# Mutating a nanobody against Synechococcus SepF

Target, the cell division protein SepF: MIFCFLPPELLILHCSKHADAFIAGAAIREQKSVLINTQAMEPKAAQRLLDFVAGAVHALSGNALRISADCFLFTPYQVLVDLMPSDELDFVHT

Starting nanobody: EVQLVESGGGVVQPGRSLRLSCAASGFTFSDHAMHWVRQAPGKGLEWIGNIDAFGNPDYNPSLKSLVTISRDDSTNTLYLQMNSLRAEDTAIYYCARGEGLLSLGGLDDIDSWGKGTLVTVSS

A model of the two together, with the target as the first chain:
């Protein structure tokens, strides 16, 4: 091995359509973390995409966390996420 | 059939604390974001907050310092802890189910409602 090209451990997606959920789901199945930005999506479409990805993560005992109003982190079970106490993190859903 | 039954309401003095419970049945509780919503007399619905299927709570910023939402998936029970109650917290408090594992906040993903429990804050 020269060096192996390790698979990306984190995939960042700027989603614009529901089909982007399949990319996120595949990454989750490969034990990668996924950061999803839904800023370009209508709220109902974003909800459906996020629930799809959340379902995949949930089935594999992973975690989901909303980072900001339009930004969501999905992690496999082995990834430890340390949540810094902040009103911004708790407040993004209003 | 989805059923959500709130309890723990009643008359309480200002400055005191109160814990509300919501018993859920008829669905897989652990697969749903769960909400608390209130309606003061003559007012519209006010979203208090939710807790998602991953155990992460999210709150209305105007209420965040006064409330704590938790869930116990082993007993299918949702809780609302309210502290430092004021007369303006007098309302009917509703337990509500989100349609999915996550909620973006607010009322848009709610697909089932409890009947509510009245909380009256009065001296």
């Amino acid at each position: 091995m020269i060096f192996c090209f390790l698979p990306p451990e984190l995939l960042i997606l700027h989603c614009s359509k529901h089909a982007d959920a399949f990319i996120a789901g595949a990454a989750i199945r490969e034990q990668k973390s996924v950061l999803i930005n839904t800023q370009a999506m209508e709220p109902k479409a974003a909800q459906r995409l996020l629930d799809f990805v959340a379902g995949a993560v949930h089935a594999l005992s992973g975690n989901a966390l909303r980072i900001s109003a339009d930004c969501f982190l999905f992690t496999p079970y082995q990834v430890l996420v340390d949540l810094m106490p902040s009103d911004e993190l708790d407040f993004v859903h209003t | 059939e989805v059923q959500l039954v709130e309890s723990g309401g009643g008359v309480v003095q200002p400055g005191r604390s109160l814990r509300l419970s919501c018993a859920a049945s008829g669905f897989t509780f652990s697969d749903h974001a769960m909400h608390w919503v209130r309606q003061a007399p003559g007012k519209g619905l006010e979203w208090i907050g939710n807790i998602d299927a991953f155990g992460n709570p999210d709150y209305n910023p105007s209420l965040k310092s006064l409330v704590t939402i938790s869930r116990d998936d082993s007993t299918n029970t949702l809780y609302l802890q309210m502290n430092s109650l004021r007369a303006e917290d007098t309302a009917i408090y509703y337990c509500a189910r989100g349609e999915g594992l996550l909620s973006l906040g607010g009322l848009d993903d709610i697909d089932s409602w409890g009947k509510g429990t009245l909380v009256t804050v009065s001296s």

The site combined a helical stretch of SepF (Gln47 to His58) with neighboring strands. Nanobody Phe54 in CDR2 lay across helix and strand, while Leu101, Leu102 and Leu104 in CDR3 lined the helix. Nanobody Asp31 and Asn56 supplied hydrogen bonds. Numbering is sequential along each chain and follows no antibody scheme.

All structures and effects on binding were computed, and none was tested experimentally. Each variant was built on the template, meaning the best design so far, and compared with it.

## S103G

Ser103 in CDR3 only grazed target Gln47 and Arg66. The calculation favored glycine, and this variant became the template.

Gly103 made no lasting contact, but the nanobody shifted. Its Leu104 reached target Leu50, while its Leu102 lost backbone hydrogen bonds and contact with target Phe74. Glycine's flexibility may have let the loop resettle.

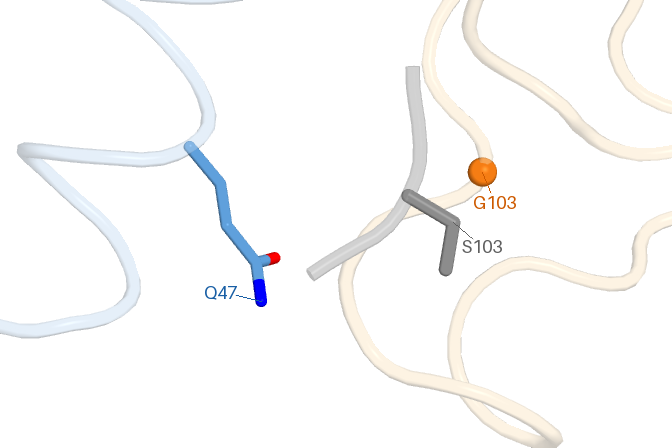
S103G beside target Gln47, with the old side chain in gray, the new residue in orange and the target in blue. Each close-up shows one of several predicted models, with close polar atoms joined by dashes; a bond that most other predictions lack is treated as absent in the text.

## N56W and D108E

Nanobody Asn56 hydrogen-bonded to the backbone of target Ala64, and nanobody Asp108 brushed target Lys44. The pair was predicted to diminish binding sharply.

No reliable pose emerged. Tryptophan may have been too bulky to replace a small hydrogen-bonding group, though neither mutation was isolated.

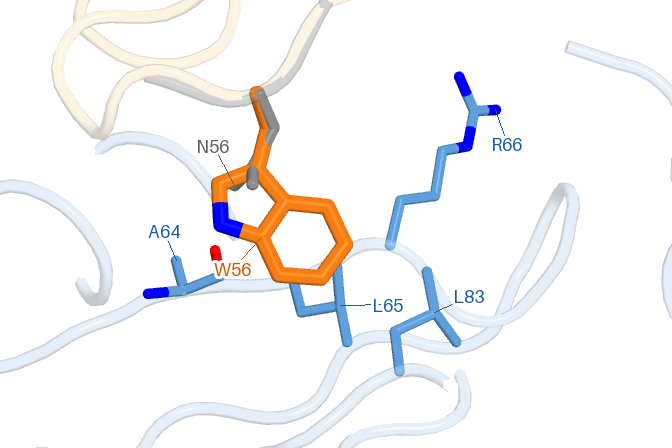
N56W overlaid on the template's pose, near target Ala64, Leu65 and Arg66.

## D31N and L102N

Asp31 in CDR1 hydrogen-bonded to target His58, while nanobody Leu102 rested against target Leu50 and Ala54. By the model, this variant was far less likely to bind.

It could not be placed with confidence. A polar amide would plausibly suit that nonpolar patch poorly, and losing the aspartate's charge may also have mattered.

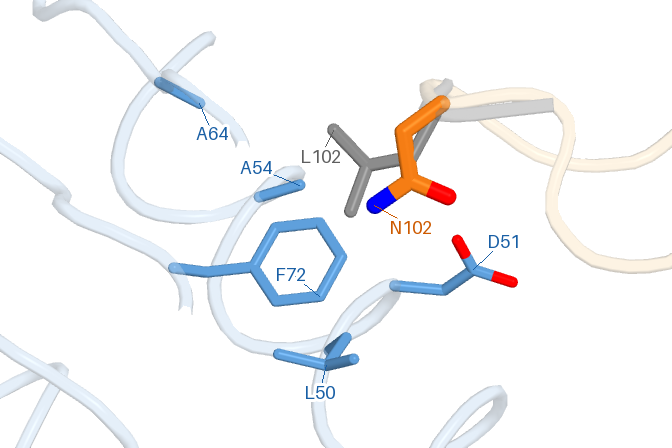
L102N overlaid on the template's pose, near target Leu50, Ala54 and Phe72.

## L101P

In the template, Leu101 lay against target Ala54 and His58. Proline was predicted to boost binding and was carried forward.

Pro101 touched target Asp51 and Ala54. Its ring may have steadied the loop enough to offset a new drawback, the approach of nanobody Asp109 to the similarly negative target Asp51.

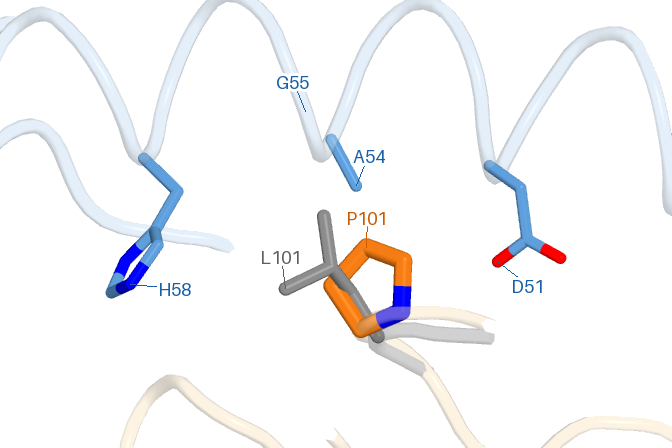
L101P with target Asp51, Ala54, Gly55 and His58.

## L102F

Nanobody Leu102 now nestled among target Leu50, Ala54 and Phe72. Phenylalanine was strongly disfavored by the calculation.

The model found no dependable pose. Since both side chains are hydrophobic, the likely problem was the ring's size or shape.

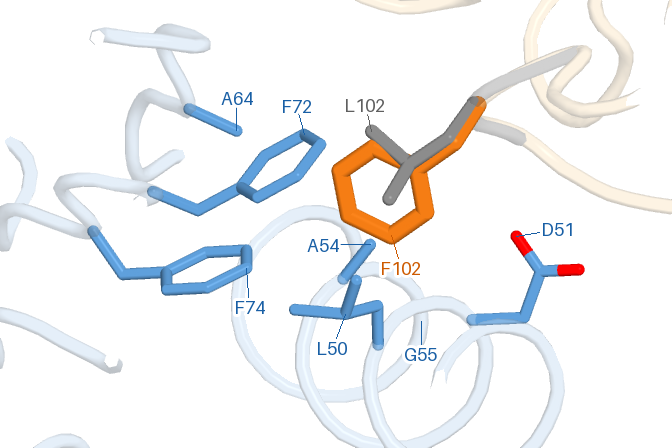
L102F overlaid on the template's pose, among target Leu50, Ala54, Phe72 and Phe74.

## F54W

Nanobody Phe54 covered target Ala54, Val57, His58, Gly62, Asn63 and Ala64. With tryptophan, the nanobody was less likely to bind, by the model.

Trp54 gained a hydrogen bond to the backbone of target Gly62 but lost target Val57, and nanobody Pro101 lost touch with target Asp51. The larger ring apparently fitted less snugly.

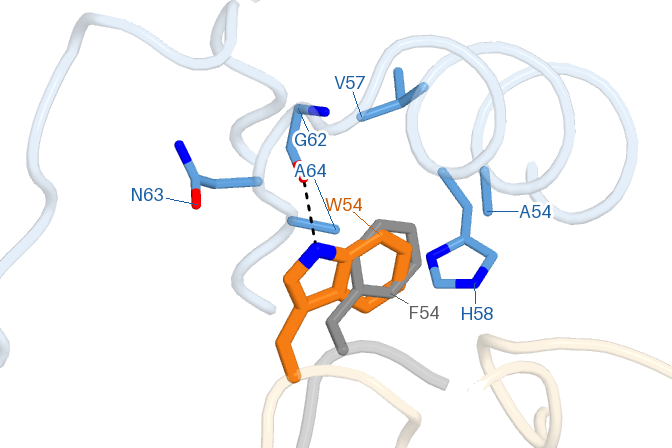
F54W with target Val57, His58 and Gly62.

## F54Y

Tyrosine added a hydroxyl to the same nanobody ring, which spanned target residues from Ala54 to Ala64. The predicted loss of binding was large.

Tyr54 kept most of the packing, except with target Gly62, and hydrogen-bonded to the backbone of target Ala54 and His58. These contacts do not explain the result, although stripping water from the hydroxyl may have cost more than the bonds repaid.

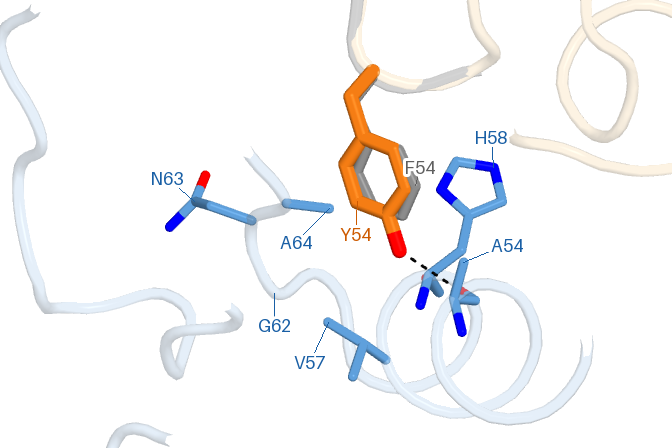
F54Y with target Ala54, Val57 and His58.

## D31Q and F54G

Nanobody Asp31 bonded to target His58, part of the patch covered by nanobody Phe54. The calculation heavily disfavored replacing them with glutamine and glycine.

No trustworthy pose remained. Removing the ring probably left the patch unfilled, but glutamine's share cannot be separated.

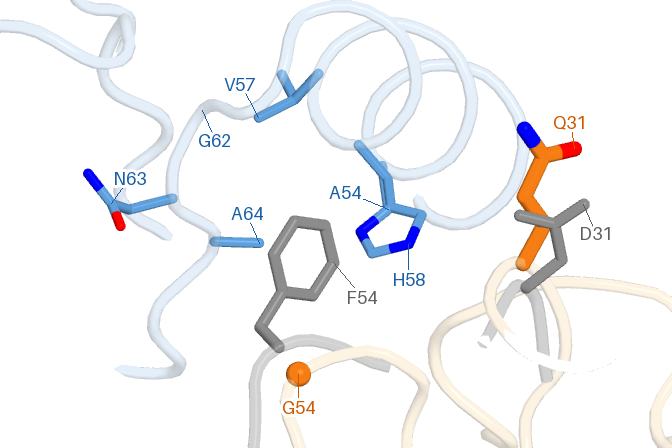
F54G and D31Q with target Ala54, Val57, His58 and Ala64.

## A53G and P101F

Nanobody Ala53 skimmed target His58, and nanobody Pro101 sat against target Asp51 and Ala54. Together, the mutations were predicted to diminish binding greatly.

Phe101 contacted target Ala54, Gly55 and His58, and its backbone bonded to target Asp51. However, nanobody Ser30 lost its backbone hydrogen bond to target His58. Glycine may have loosened CDR2 and disturbed the neighboring loop.

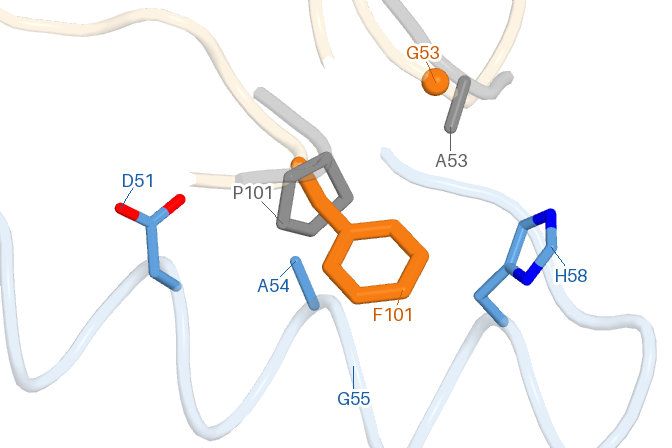
P101F and A53G with target Asp51, Ala54, Gly55 and His58.

## P101R and L102N

In CDR3, Pro101 touched target Asp51 and Ala54, and Leu102 met target Leu50, Ala54 and Phe72. The model rated this variant much less likely to bind.

Its pose was uncertain. Arginine could in principle pair with target Asp51, but both polar replacements probably matched the largely nonpolar surface badly.

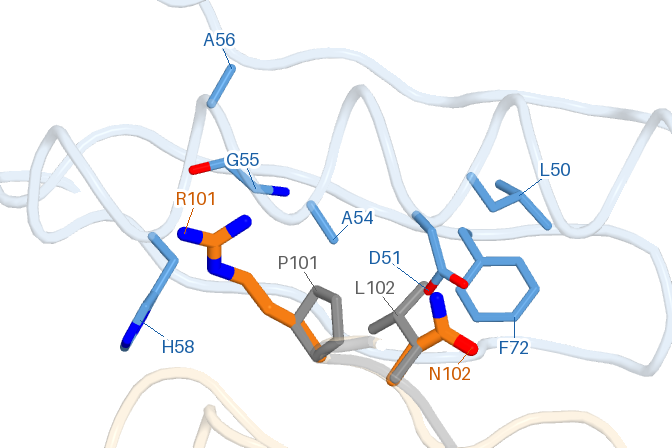
L102N and P101R overlaid on the template's pose, near target Leu50, Asp51 and Phe72.

## D58T and L102V

Nanobody Asp58 had no stable target contact, whereas nanobody Leu102 touched target Leu50, Ala54 and Phe72. This combination was strongly disfavored by the calculation.

The pose shifted, and Thr58 grazed target Leu89 and Phe91. CDR3 gained backbone hydrogen bonds, but Val102 did not reach target Phe72, and nanobody Glu99 approached target Asp51. Lost packing and charge repulsion may have outweighed the new bonds.

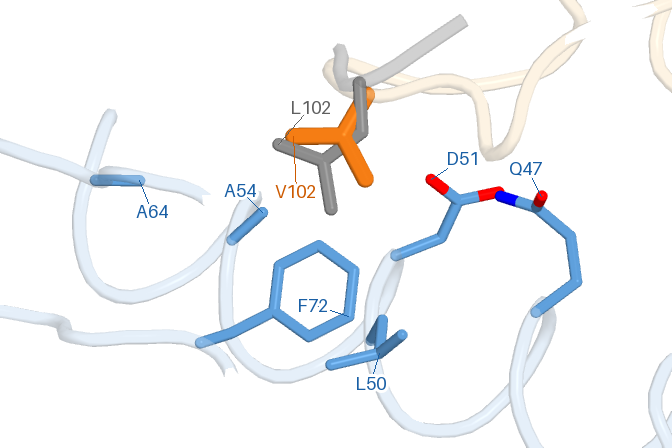
L102V with target Gln47, Leu50, Asp51 and Phe72.

## A53N and N56V

In CDR2, Ala53 lightly touched target His58, and Asn56 bonded to the backbone of target Ala64. Predicted binding fell steeply with these mutations.

No convincing pose was found. Valine's side chain cannot form hydrogen bonds, which is one plausible cause; crowding at nanobody position 53 is another.

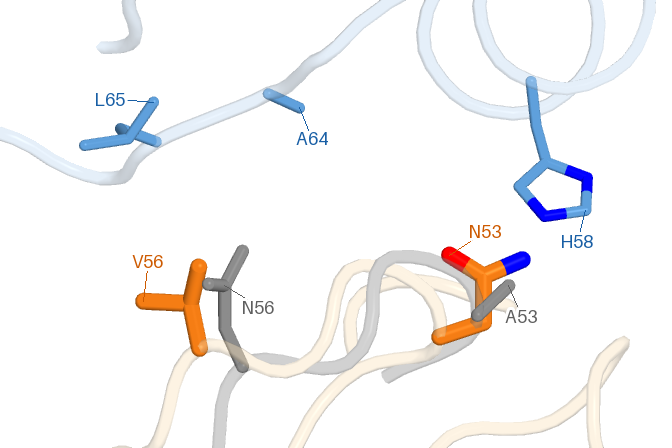
N56V and A53N with target His58, Ala64 and Leu65.

## G98S and P101F

Nanobody Gly98 made no persistent target contact, while nanobody Pro101 leaned on target Asp51 and Ala54. The variant was more likely to bind, by the model, and became the template.

Ser98 also lacked steady contact. Phe101 again lay over target Ala54, Gly55 and His58, with a backbone hydrogen bond to target Asp51. A helix glycine leaves room that a flat ring can fill.

Because P101F had fared badly alongside A53G, the partner mutation evidently mattered. Ser98 may have supported the loop, Gly53 may have been harmful, or both.

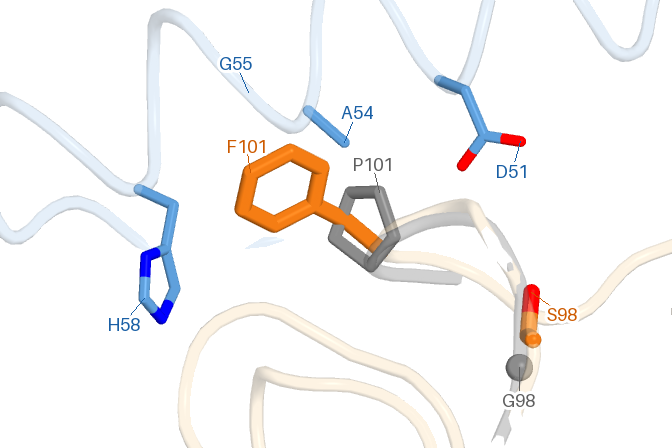
P101F and G98S with target Asp51, Ala54, Gly55 and His58.

## A53N and L104H

Nanobody Ala53 sat at the edge of target His58, and nanobody Leu104 pressed against target Gln47, Leu50 and Phe72. The calculation disfavored the pair by a wide margin.

The pose was unresolved. Histidine may have been too polar for the leucine's niche, though A53N could also have been responsible.

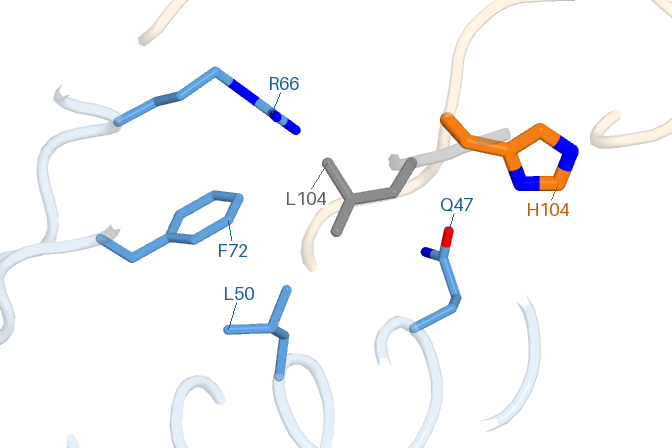
L104H with target Gln47, Leu50, Arg66 and Phe72.

## D31N and F101M

Nanobody Asp31 bonded to target His58, while nanobody Phe101 covered target Ala54, Gly55 and His58 and bonded to target Asp51. These mutations were predicted to diminish binding severely.

Met101 kept the packing partners but not the backbone bond, and Asn31 scarcely reached the histidine. Either lost hydrogen bond could have contributed.

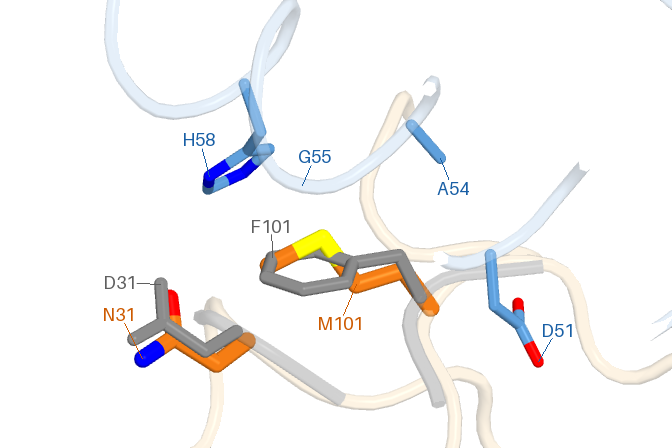
F101M and D31N with target Asp51, Gly55 and His58.

## A53S and F101S

Nanobody Ala53 brushed target His58, and nanobody Phe101 stretched along the target helix from Asp51 to His58. Serines at both positions made binding far less likely, by the model.

Ser53 settled against the histidine, but Ser101 hardly met the helix. Nanobody Leu102 also lost its backbone bond to target Asp51 and its contact with target Phe72. The ring may have helped hold its neighbor in place.

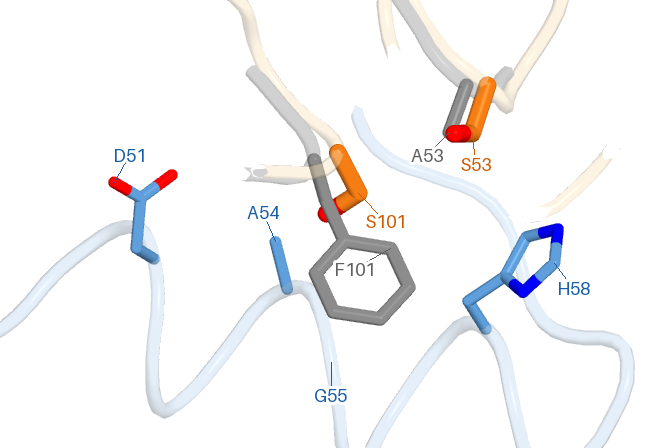
F101S and A53S with target Asp51, Ala54, Gly55 and His58.

## The final design and what SepF wants

The best design carried G98S, L101F (by way of proline) and S103G. By the model, it was far more likely to bind than the starting nanobody, and its interface was predicted with confidence.

Final nanobody: EVQLVESGGGVVQPGRSLRLSCAASGFTFSDHAMHWVRQAPGKGLEWIGNIDAFGNPDYNPSLKSLVTISRDDSTNTLYLQMNSLRAEDTAIYYCARSEGFLGLGGLDDIDSWGKGTLVTVSS

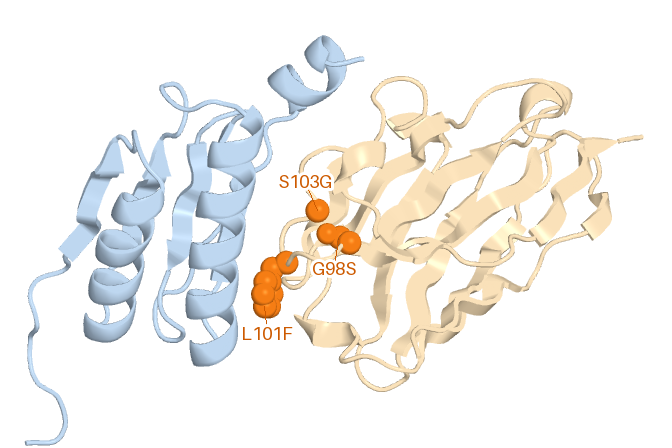
The final complex, with SepF in pale blue, the nanobody in pale orange and side chains that differ from the start as orange spheres.

The predictions favor closely fitted hydrophobic side chains. At nanobody position 54, they prefer phenylalanine to tryptophan or tyrosine. At 101, they favor phenylalanine over target Ala54, Gly55 and His58, when accompanied by nanobody Ser98 and Ala53. Nanobody leucines at 102 and 104 suit the patch around target Leu50 and Phe72, with glycine favored between them.

Around this core, the favored designs kept nanobody Asp31 bonded to target His58 and nanobody Asn56 bonded to the backbone of target Ala64, although neither was mutated alone. The predictions argue against small or polar replacements in the core, an aromatic ring at nanobody position 102, and trading packing for extra hydrogen bonds. Further negative charge near target Asp51 may also be best avoided.